# Nanobody edits against a Bacteroidota DUF6922 protein

The target was a DUF6922 domain-containing protein from Bacteroidota.

Target sequence: MHKGSHFIRSINPHLFWDVDISRLDAFRSRRLVIERVFSLGNTDEIRRVLKFYGKEEIIHILTNLNYLDKKTLNFAATLLHVPKEKFKCTIRKQSTPPHWDY

Starting nanobody, numbered sequentially along the chain: QVQLAESGGGLVQPGGSLRLSCSASGGISSLDSMGWYRQAPGKQRELVASIAWANPKLTNYADSVKGRFTISRDNVEKRVYLEMNNLKPEDTAVYYCNAQDDETDYWGQGTQVTVSS

In silico complex, binder last:
């Protein structure tokens, strides 16, 4: 069993209501996993995500998202000690949002 | 835009080794990952290995290459390497460098790897 499969199973499956969780891959799906856990996860899940991916990767992923709701943005900026202006979504024009951000 | 250039392919005997290299340039600061895919004649392009952009310890391998292939990244020169050891005839394919940015995949031209006695 891969470390990624164990990690995915440690996260509440209800965070991924719109996908087949058996098809989630910790590496390829990490944008989705990180975004969902930061927006909807509990403190333990956030800690697990930070431990599994590393702070640098999480900062990189979150700051390069095209869309992040304002509550999650404020939370991530505060938790990770990253100024909000470093987040791509604060300067991105709403011309081509990802379809899952409707 | 991201531009990718591969090198290092060639002809090698079974059990041999090759090192593939891929250089990336352009808007690379926002990449999620880089990696290698391969396509054998008559088959679909398949993942070989991927490495995260910000955390080079975070890697992903196809089951068929685990223990034989190693992906690594040079942070300074923005290069990704694939060390291929114990090569088998089944590894014969065109190997493509890949970079991934959210919804967009970028591809190199491909480099031929042929494993034959």
């Amino acid at each position: 069993m891969h470390k990624g499969s164990h990690f995915i199973r440690s996260i509440n499956p209800h965070l991924f209501w719109d996908v087949d969780i058996s098809r989630l891959d910790a590496f390829r799906s990490r944008r989705l996993v990180i975004e969902r856990v930061f927006s909807l996860g509990n403190t333990d899940e956030i800690r697990r995500v930070l431990k599994f991916y590393g702070k640098e990767e999480i900062i990189h992923i979150l700051t390069n998202l095209n869309y992040l709701d304002k509550k999650t943005l404020n939370f991530a900026a505060t938790l990770l000690h990253v100024p909000k202006e470093k987040f791509k979504c604060t300067i991105r024009k709403q011309s081509t949002p990802p379809h899952w951000d409707y | 835009q991201v531009q990718l250039a591969e090198s290092g392919g060639g002809l090698v005997q079974p059990g041999g080794s090759l090192r593939l290299s891929c250089s990336a340039s352009g808007g690379i600061s926002s990449l999620d990952s880089m990696g290698w895919y391969r396509q054998a004649p008559g088959k679909q392009r398949e993942l070989v290995a991927s490495i995260a952009w910000a955390n080079p310890k975070l890697t992903n391998y196809a089951d068929s290459v685990k223990g034989r292939f190693t992906i690594s990244r040079d942070n300074v020169e923005k290069r990704v390497y694939l060390e291929m050891n114990n090569l088998k005839p089944e590894d014969t394919a065109v190997y493509y460098c890949n970079a991934q940015d959210d919804e967009t995949d970028y591809w190199g031209q491909g480099t031929q790897v042929t494993v034959s006695s």

All structures and binding outcomes here were predicted by a model, and none was measured.

## D102->E

With D102->E in CDR3, the nanobody was more likely to bind than the starting design, by the model. The aspartate had rested against target R31, formed a salt bridge with it and hydrogen-bonded to target N66. Glutamate kept all this, while also packing against target L65 and N66 and bonding to the N66 backbone. Its extra methylene probably gave the same charge a better reach. Elsewhere, binder L58 gained contact with target E57, and binder Y37 lost its hydrogen bond to target R28. This variant became the running best.

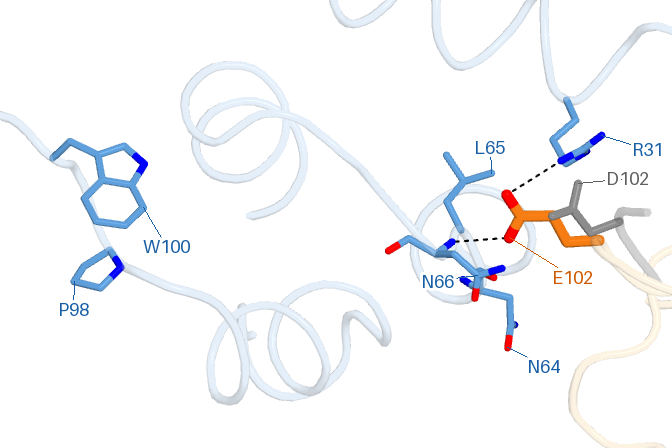
D102->E near target R31, L65 and N66, with the old side chain gray, the new one orange and target residues blue. In every panel, a dashed line is a polar contact in that particular model; the text goes by what most predictions agree on, which may be fewer bonds.

## D32->F

D32->F in CDR1 raised the predicted likelihood of binding. In the running best, the aspartate had held the target only through a backbone hydrogen bond to R30. Phenylalanine preserved that bond and settled against target R31, I61, N64 and L65. The isoleucine, the leucine and the arginine's hydrocarbon stem offer a nonpolar surface, which a ring plausibly covered better than a small acid could. The edit was carried forward with E102.

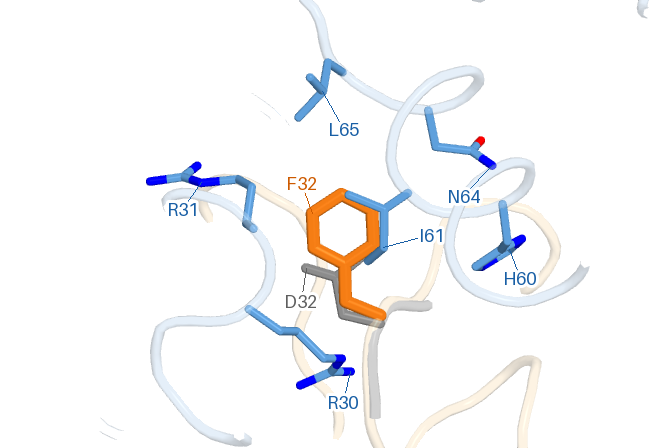
D32->F among target R30, R31, I61, N64 and L65.

## F32->W

The model rated F32->W far less likely to bind. Phenylalanine had fitted against target R31, I61, N64 and L65, but the tryptophan variant could not be placed on the target with confidence, so its contacts were unknown. The larger indole may have exceeded the available room. F32 stayed.

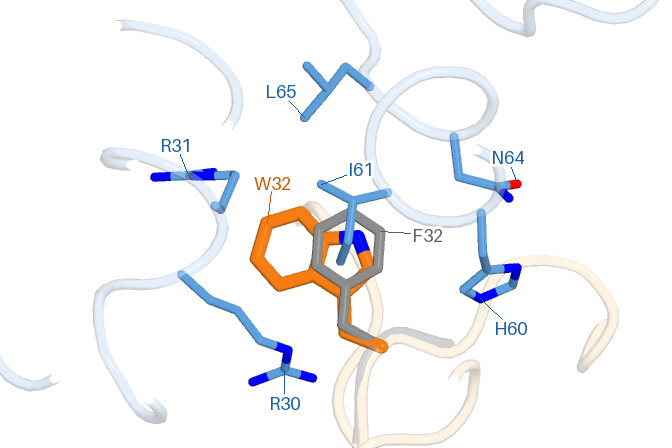
F32->W laid onto the earlier design's pose, near target R31, I61, N64 and L65.

## S29->T

S29->T in CDR1 left the nanobody less likely to bind, by the model. Serine had only grazed target H60 and N64, and threonine made no consistent contact. Binder F32 also lost its packing against target R31 and L65, as did binder L58 against target E57. The branched side chain may have shifted the loop in this background, though the contacts did not show how. The edit was dropped.

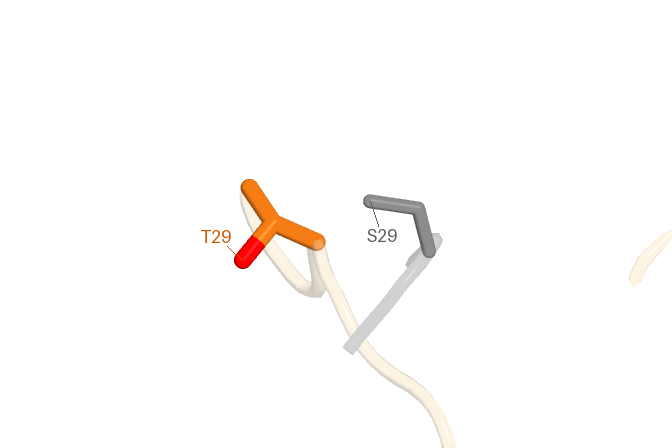
S29->T, with no target residue close enough to draw.

## A54->R

Predicted binding became far less likely with A54->R in CDR2. Alanine had sat against target E57 and H60, with a backbone hydrogen bond to E57. Arginine kept that bond and the H60 contact, added a hydrogen bond to H60, and packed against target E56 instead of E57. These contacts did not readily explain so large a drop. Perhaps the close fit of a small residue mattered more than bringing a positive charge near two glutamates. A54 was retained.

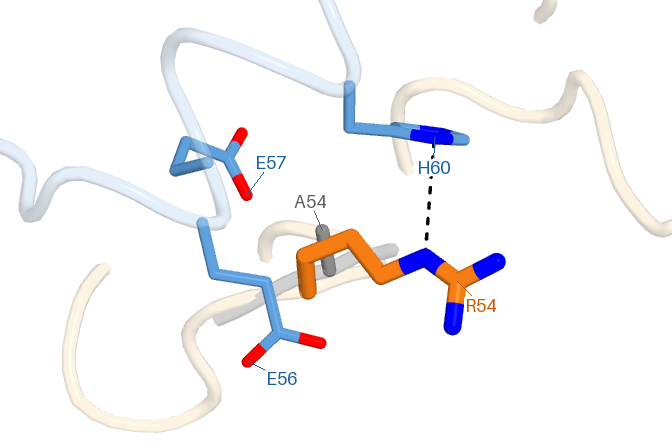
A54->R beside target E56, E57 and H60.

## S33->E

The CDR1 variant S33->E was more likely to bind than the running best, according to the model. Serine had lain against target F27. Glutamate kept that contact and reached target R30 to form a salt bridge, pairing with a residue that binder F32 already held by a backbone bond. The new charge pair apparently outweighed the loss of packing between binder S30 and target N64. E33 joined F32 and E102 in the running best.

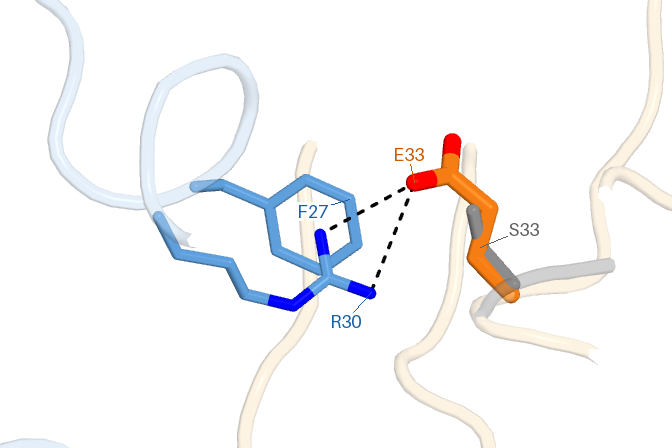
S33->E beside target F27 and R30.

## Q100->L

Q100->L in CDR3 left the modelled chance of binding about the same. Glutamine and leucine both only brushed target R31, so the more hydrophobic side chain probably had little to bury. Salt bridges appeared from binder E102 to target R31 and from binder E103 to target R92, without a net benefit. The running best kept Q100.

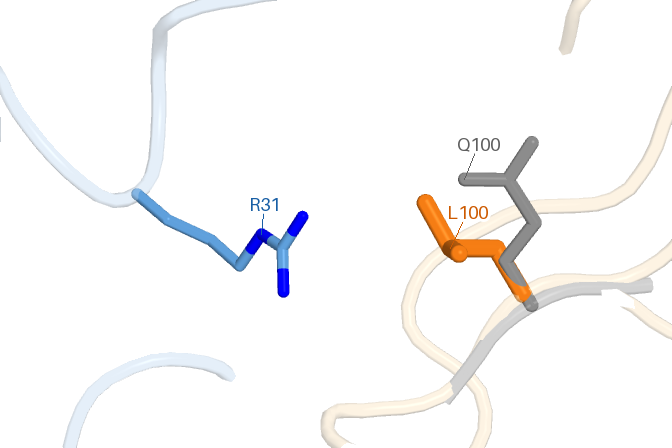
Q100->L near target R31.

## S29->T

Made on the running best that now carried E33, S29->T gave a variant about as likely to bind, by the model. This time threonine kept serine's faint contact with target H60 and N64, and no packing was lost elsewhere. The earlier penalty may therefore have depended on the surrounding sequence. Threonine had helped in neither setting, and S29 remained.

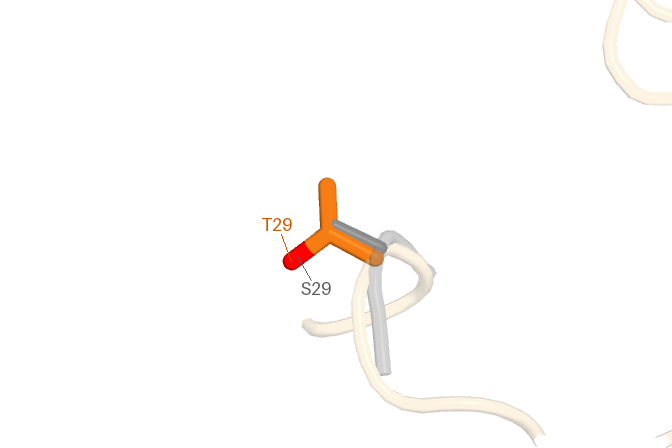
S29->T, with no target residue within drawing distance.

## Q100->M

The model found binding neither more nor less likely with Q100->M. Like glutamine, the flexible, nonpolar methionine made only glancing contact with target R31. Together with the leucine variant, this suggested a peripheral position where polarity mattered little. The edit was not kept.

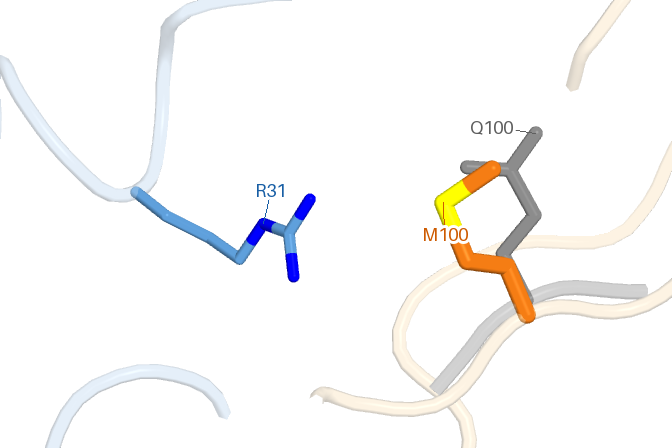
Q100->M near target R31.

## A52->M

A52->M in CDR2 made binding far less likely in the prediction. Alanine had been in light contact with target F27, R30 and E57, and the methionine variant had no reliable placement. Those light contacts may have marked a narrow gap, with room for a methyl group but not a long side chain. A52 stayed.

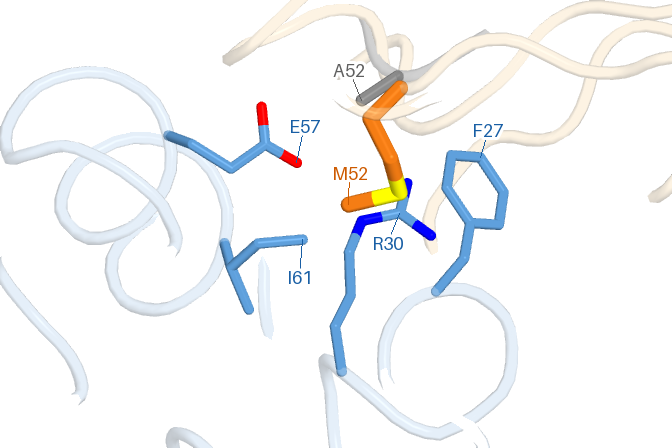
A52->M laid onto the earlier design's pose, near target F27, R30, E57 and I61.

## E33->V

By the model, the E33->V variant was far less likely to bind. Valine still leaned on target F27 but could not replace glutamate's salt bridge to target R30. A new backbone hydrogen bond between binder E102 and target R31 did not compensate. The lost charge pair was the likeliest cause, although valine's branching close to the backbone may have added a cost. E33 was retained.

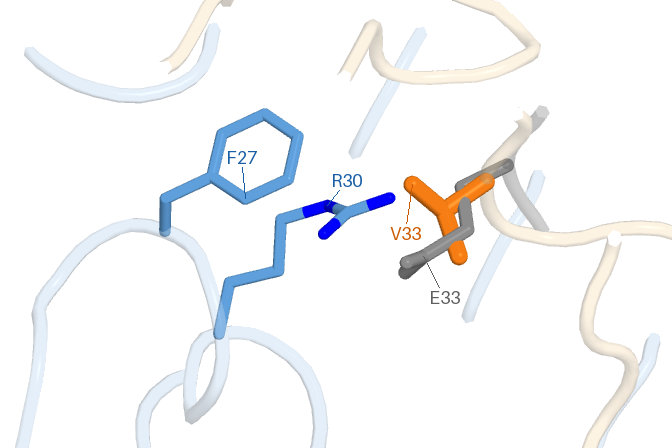
E33->V beside target F27 and R30.

## D101->E

The predicted likelihood of binding held steady with D101->E in CDR3. Both acids made only marginal contact with target R31. The lengthening that had helped at binder position 102 found no new partner here, presumably because this side chain lay too far from the target. D101 remained.

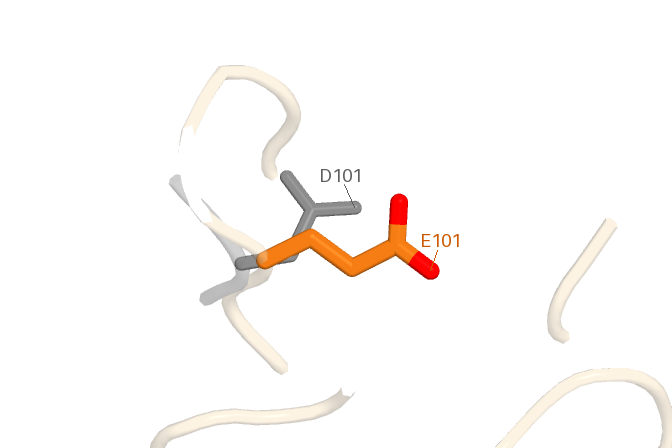
D101->E, with no target residue near enough to be shown.

## E102->H

E102->H made the nanobody less likely to bind, in the model's estimate. In the running best, glutamate had packed against target L65 and N66 and hydrogen-bonded to both the side chain and the backbone of N66. Histidine still touched and bonded to N66, but lost the backbone bond and the L65 contact. A rigid ring seemed less able to follow this target loop than the flexible acid, which was kept.

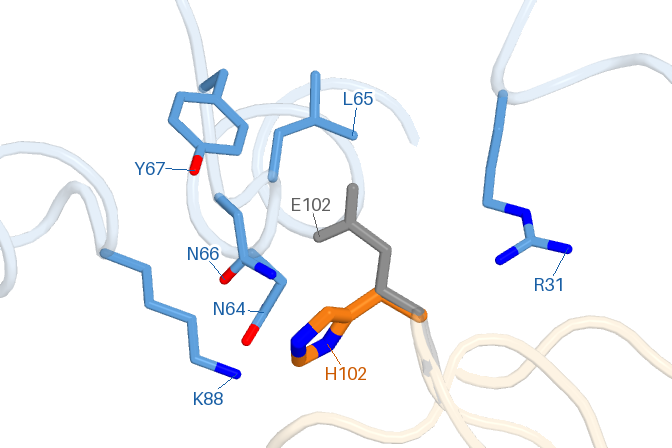
E102->H near target R31, L65, N66 and Y67.

## E33->L

With E33->L, the model judged binding far less likely. Glutamate had touched target F27 and paired with target R30, whereas no dependable complex emerged for leucine. Leucine has similar bulk but no charge. Taken with serine and valine, it supported the inference that the salt bridge made this position valuable, and E33 stayed.

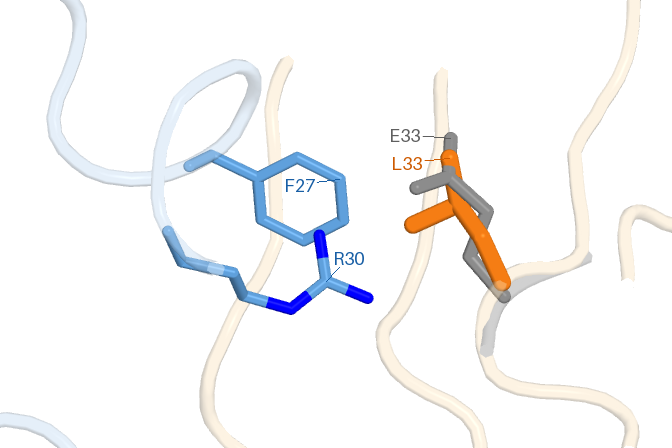
E33->L laid onto the earlier design's pose, beside target F27 and R30.

## L58->M

L58->M in CDR2 lowered the modelled likelihood of binding. Leucine had nestled against target F27, Y53 and E57. Methionine reached the aromatic residues but no longer E57. The branched leucine probably filled this surface better than a linear, more mobile chain, and the running best kept it.

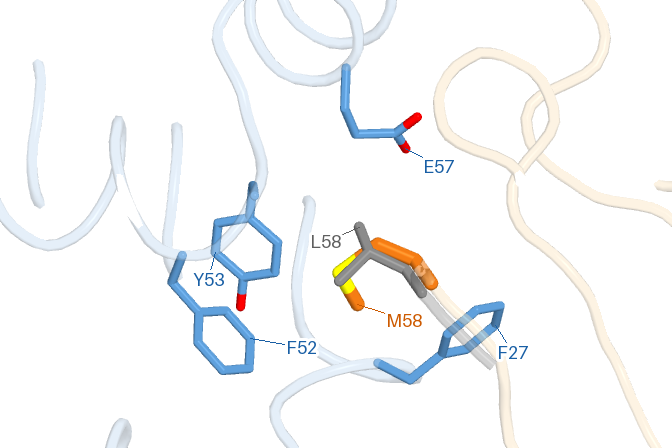
L58->M among target F27, F52, Y53 and E57.

## I51->Y

The CDR2 variant I51->Y was about as likely to bind as the running best, by the model. Despite its size, tyrosine only skimmed target F27, as isoleucine had. Binder A52 gained packing against target E57 while binder L58 lost it, and binder E102 gained a backbone hydrogen bond to target R31. These shifts may have offset one another. The edit was not carried forward.

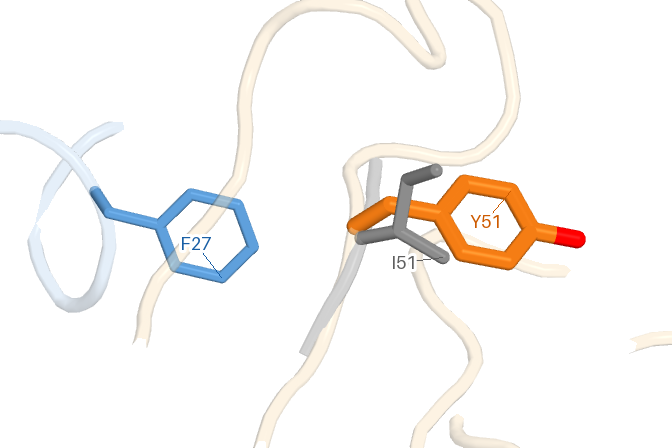
I51->Y near target F27.

## A54->P

After A54->P, the nanobody was far less likely to bind, by the model. Alanine had supplied a backbone hydrogen bond to target E57 and packing against target E57 and H60, while the proline variant gave no trustworthy arrangement on the target. Proline lacks an amide hydrogen and restricts backbone angles, so it may have broken that bond or distorted CDR2. A54 remained.

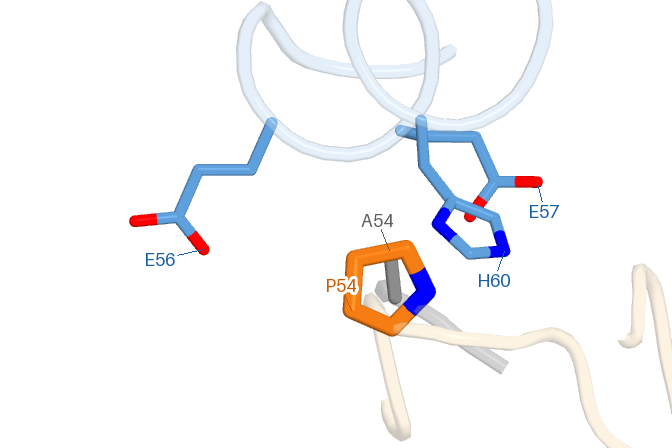
A54->P laid onto the earlier design's pose, beside target E56, E57 and H60.

## D101->N

D101->N made little difference to how likely the model found binding. Asparagine, like aspartate, scarcely reached target R31. Because the edit removed the charge while roughly preserving the shape, it suggested that this charge contributed little despite the nearby arginine. The running best was unchanged.

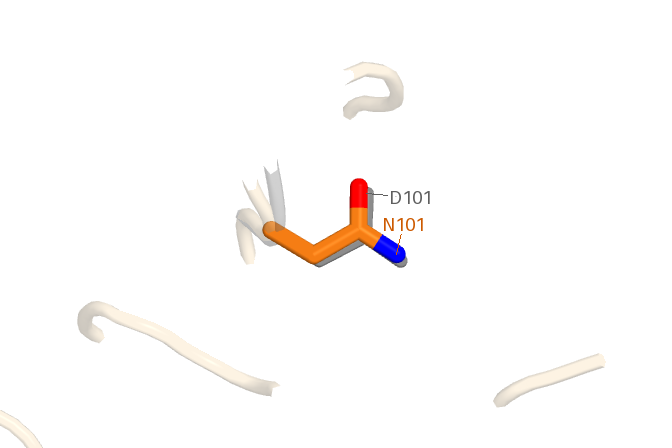
D101->N, with no target residue close enough to appear.

## F32->D

Restoring the starting residue with F32->D made predicted binding less likely. Aspartate kept the backbone hydrogen bond to target R30 and formed a salt bridge with target R31, but gave up the ring's packing against target R31, I61 and N64. Covering this patch appeared to be worth more than pairing with its charge, so F32 was kept.

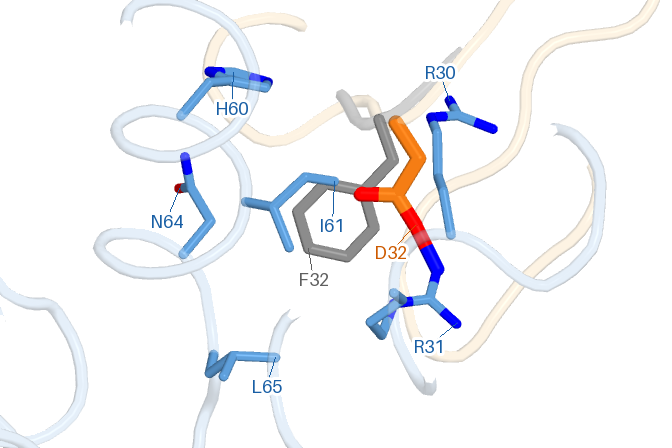
F32->D among target R30, R31, I61, N64 and L65.

## The final design and what the predictions favored

The overall best design combined D32->F, S33->E and D102->E. By the model, it was far more likely to bind than the starting nanobody, although its interface was predicted with only moderate confidence.

Final sequence: QVQLAESGGGLVQPGGSLRLSCSASGGISSLFEMGWYRQAPGKQRELVASIAWANPKLTNYADSVKGRFTISRDNVEKRVYLEMNNLKPEDTAVYYCNAQDEETDYWGQGTQVTVSS

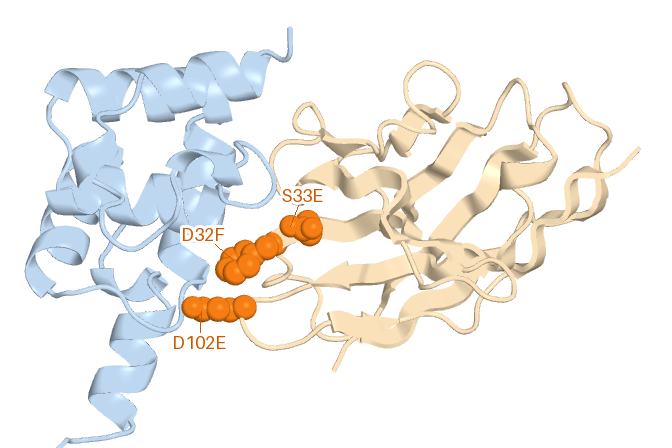
The whole final complex, with the target pale blue, the binder pale orange and the side chains that differ from the start as orange spheres.

In CDR1, the predictions favored phenylalanine at binder position 32, covering target R31, I61 and N64, and glutamate at 33, touching target F27 and pairing with R30. In CDR3 they favored glutamate at 102, long and flexible enough to reach target L65 and the N66 backbone. In CDR2 they favored the existing residues: small alanines at 52 and 54, close to target E57, and leucine at 58 against target F27, Y53 and E57.

Other predicted contacts went untested. Binder L31 and W53 met target H60, binder S50 and N60 met target F27, binder N55 bonded to target Y53 and E57, and binder E103 bonded to target N66. The edits tried at peripheral binder positions 29, 51, 100 and 101 brought no gain.

On the binder, the predictions weighed most heavily against tryptophan at 32, valine or leucine at 33, methionine at 52, and arginine or proline at 54. Aspartate at 32, methionine at 58 and histidine at 102 were also disfavored, though less severely.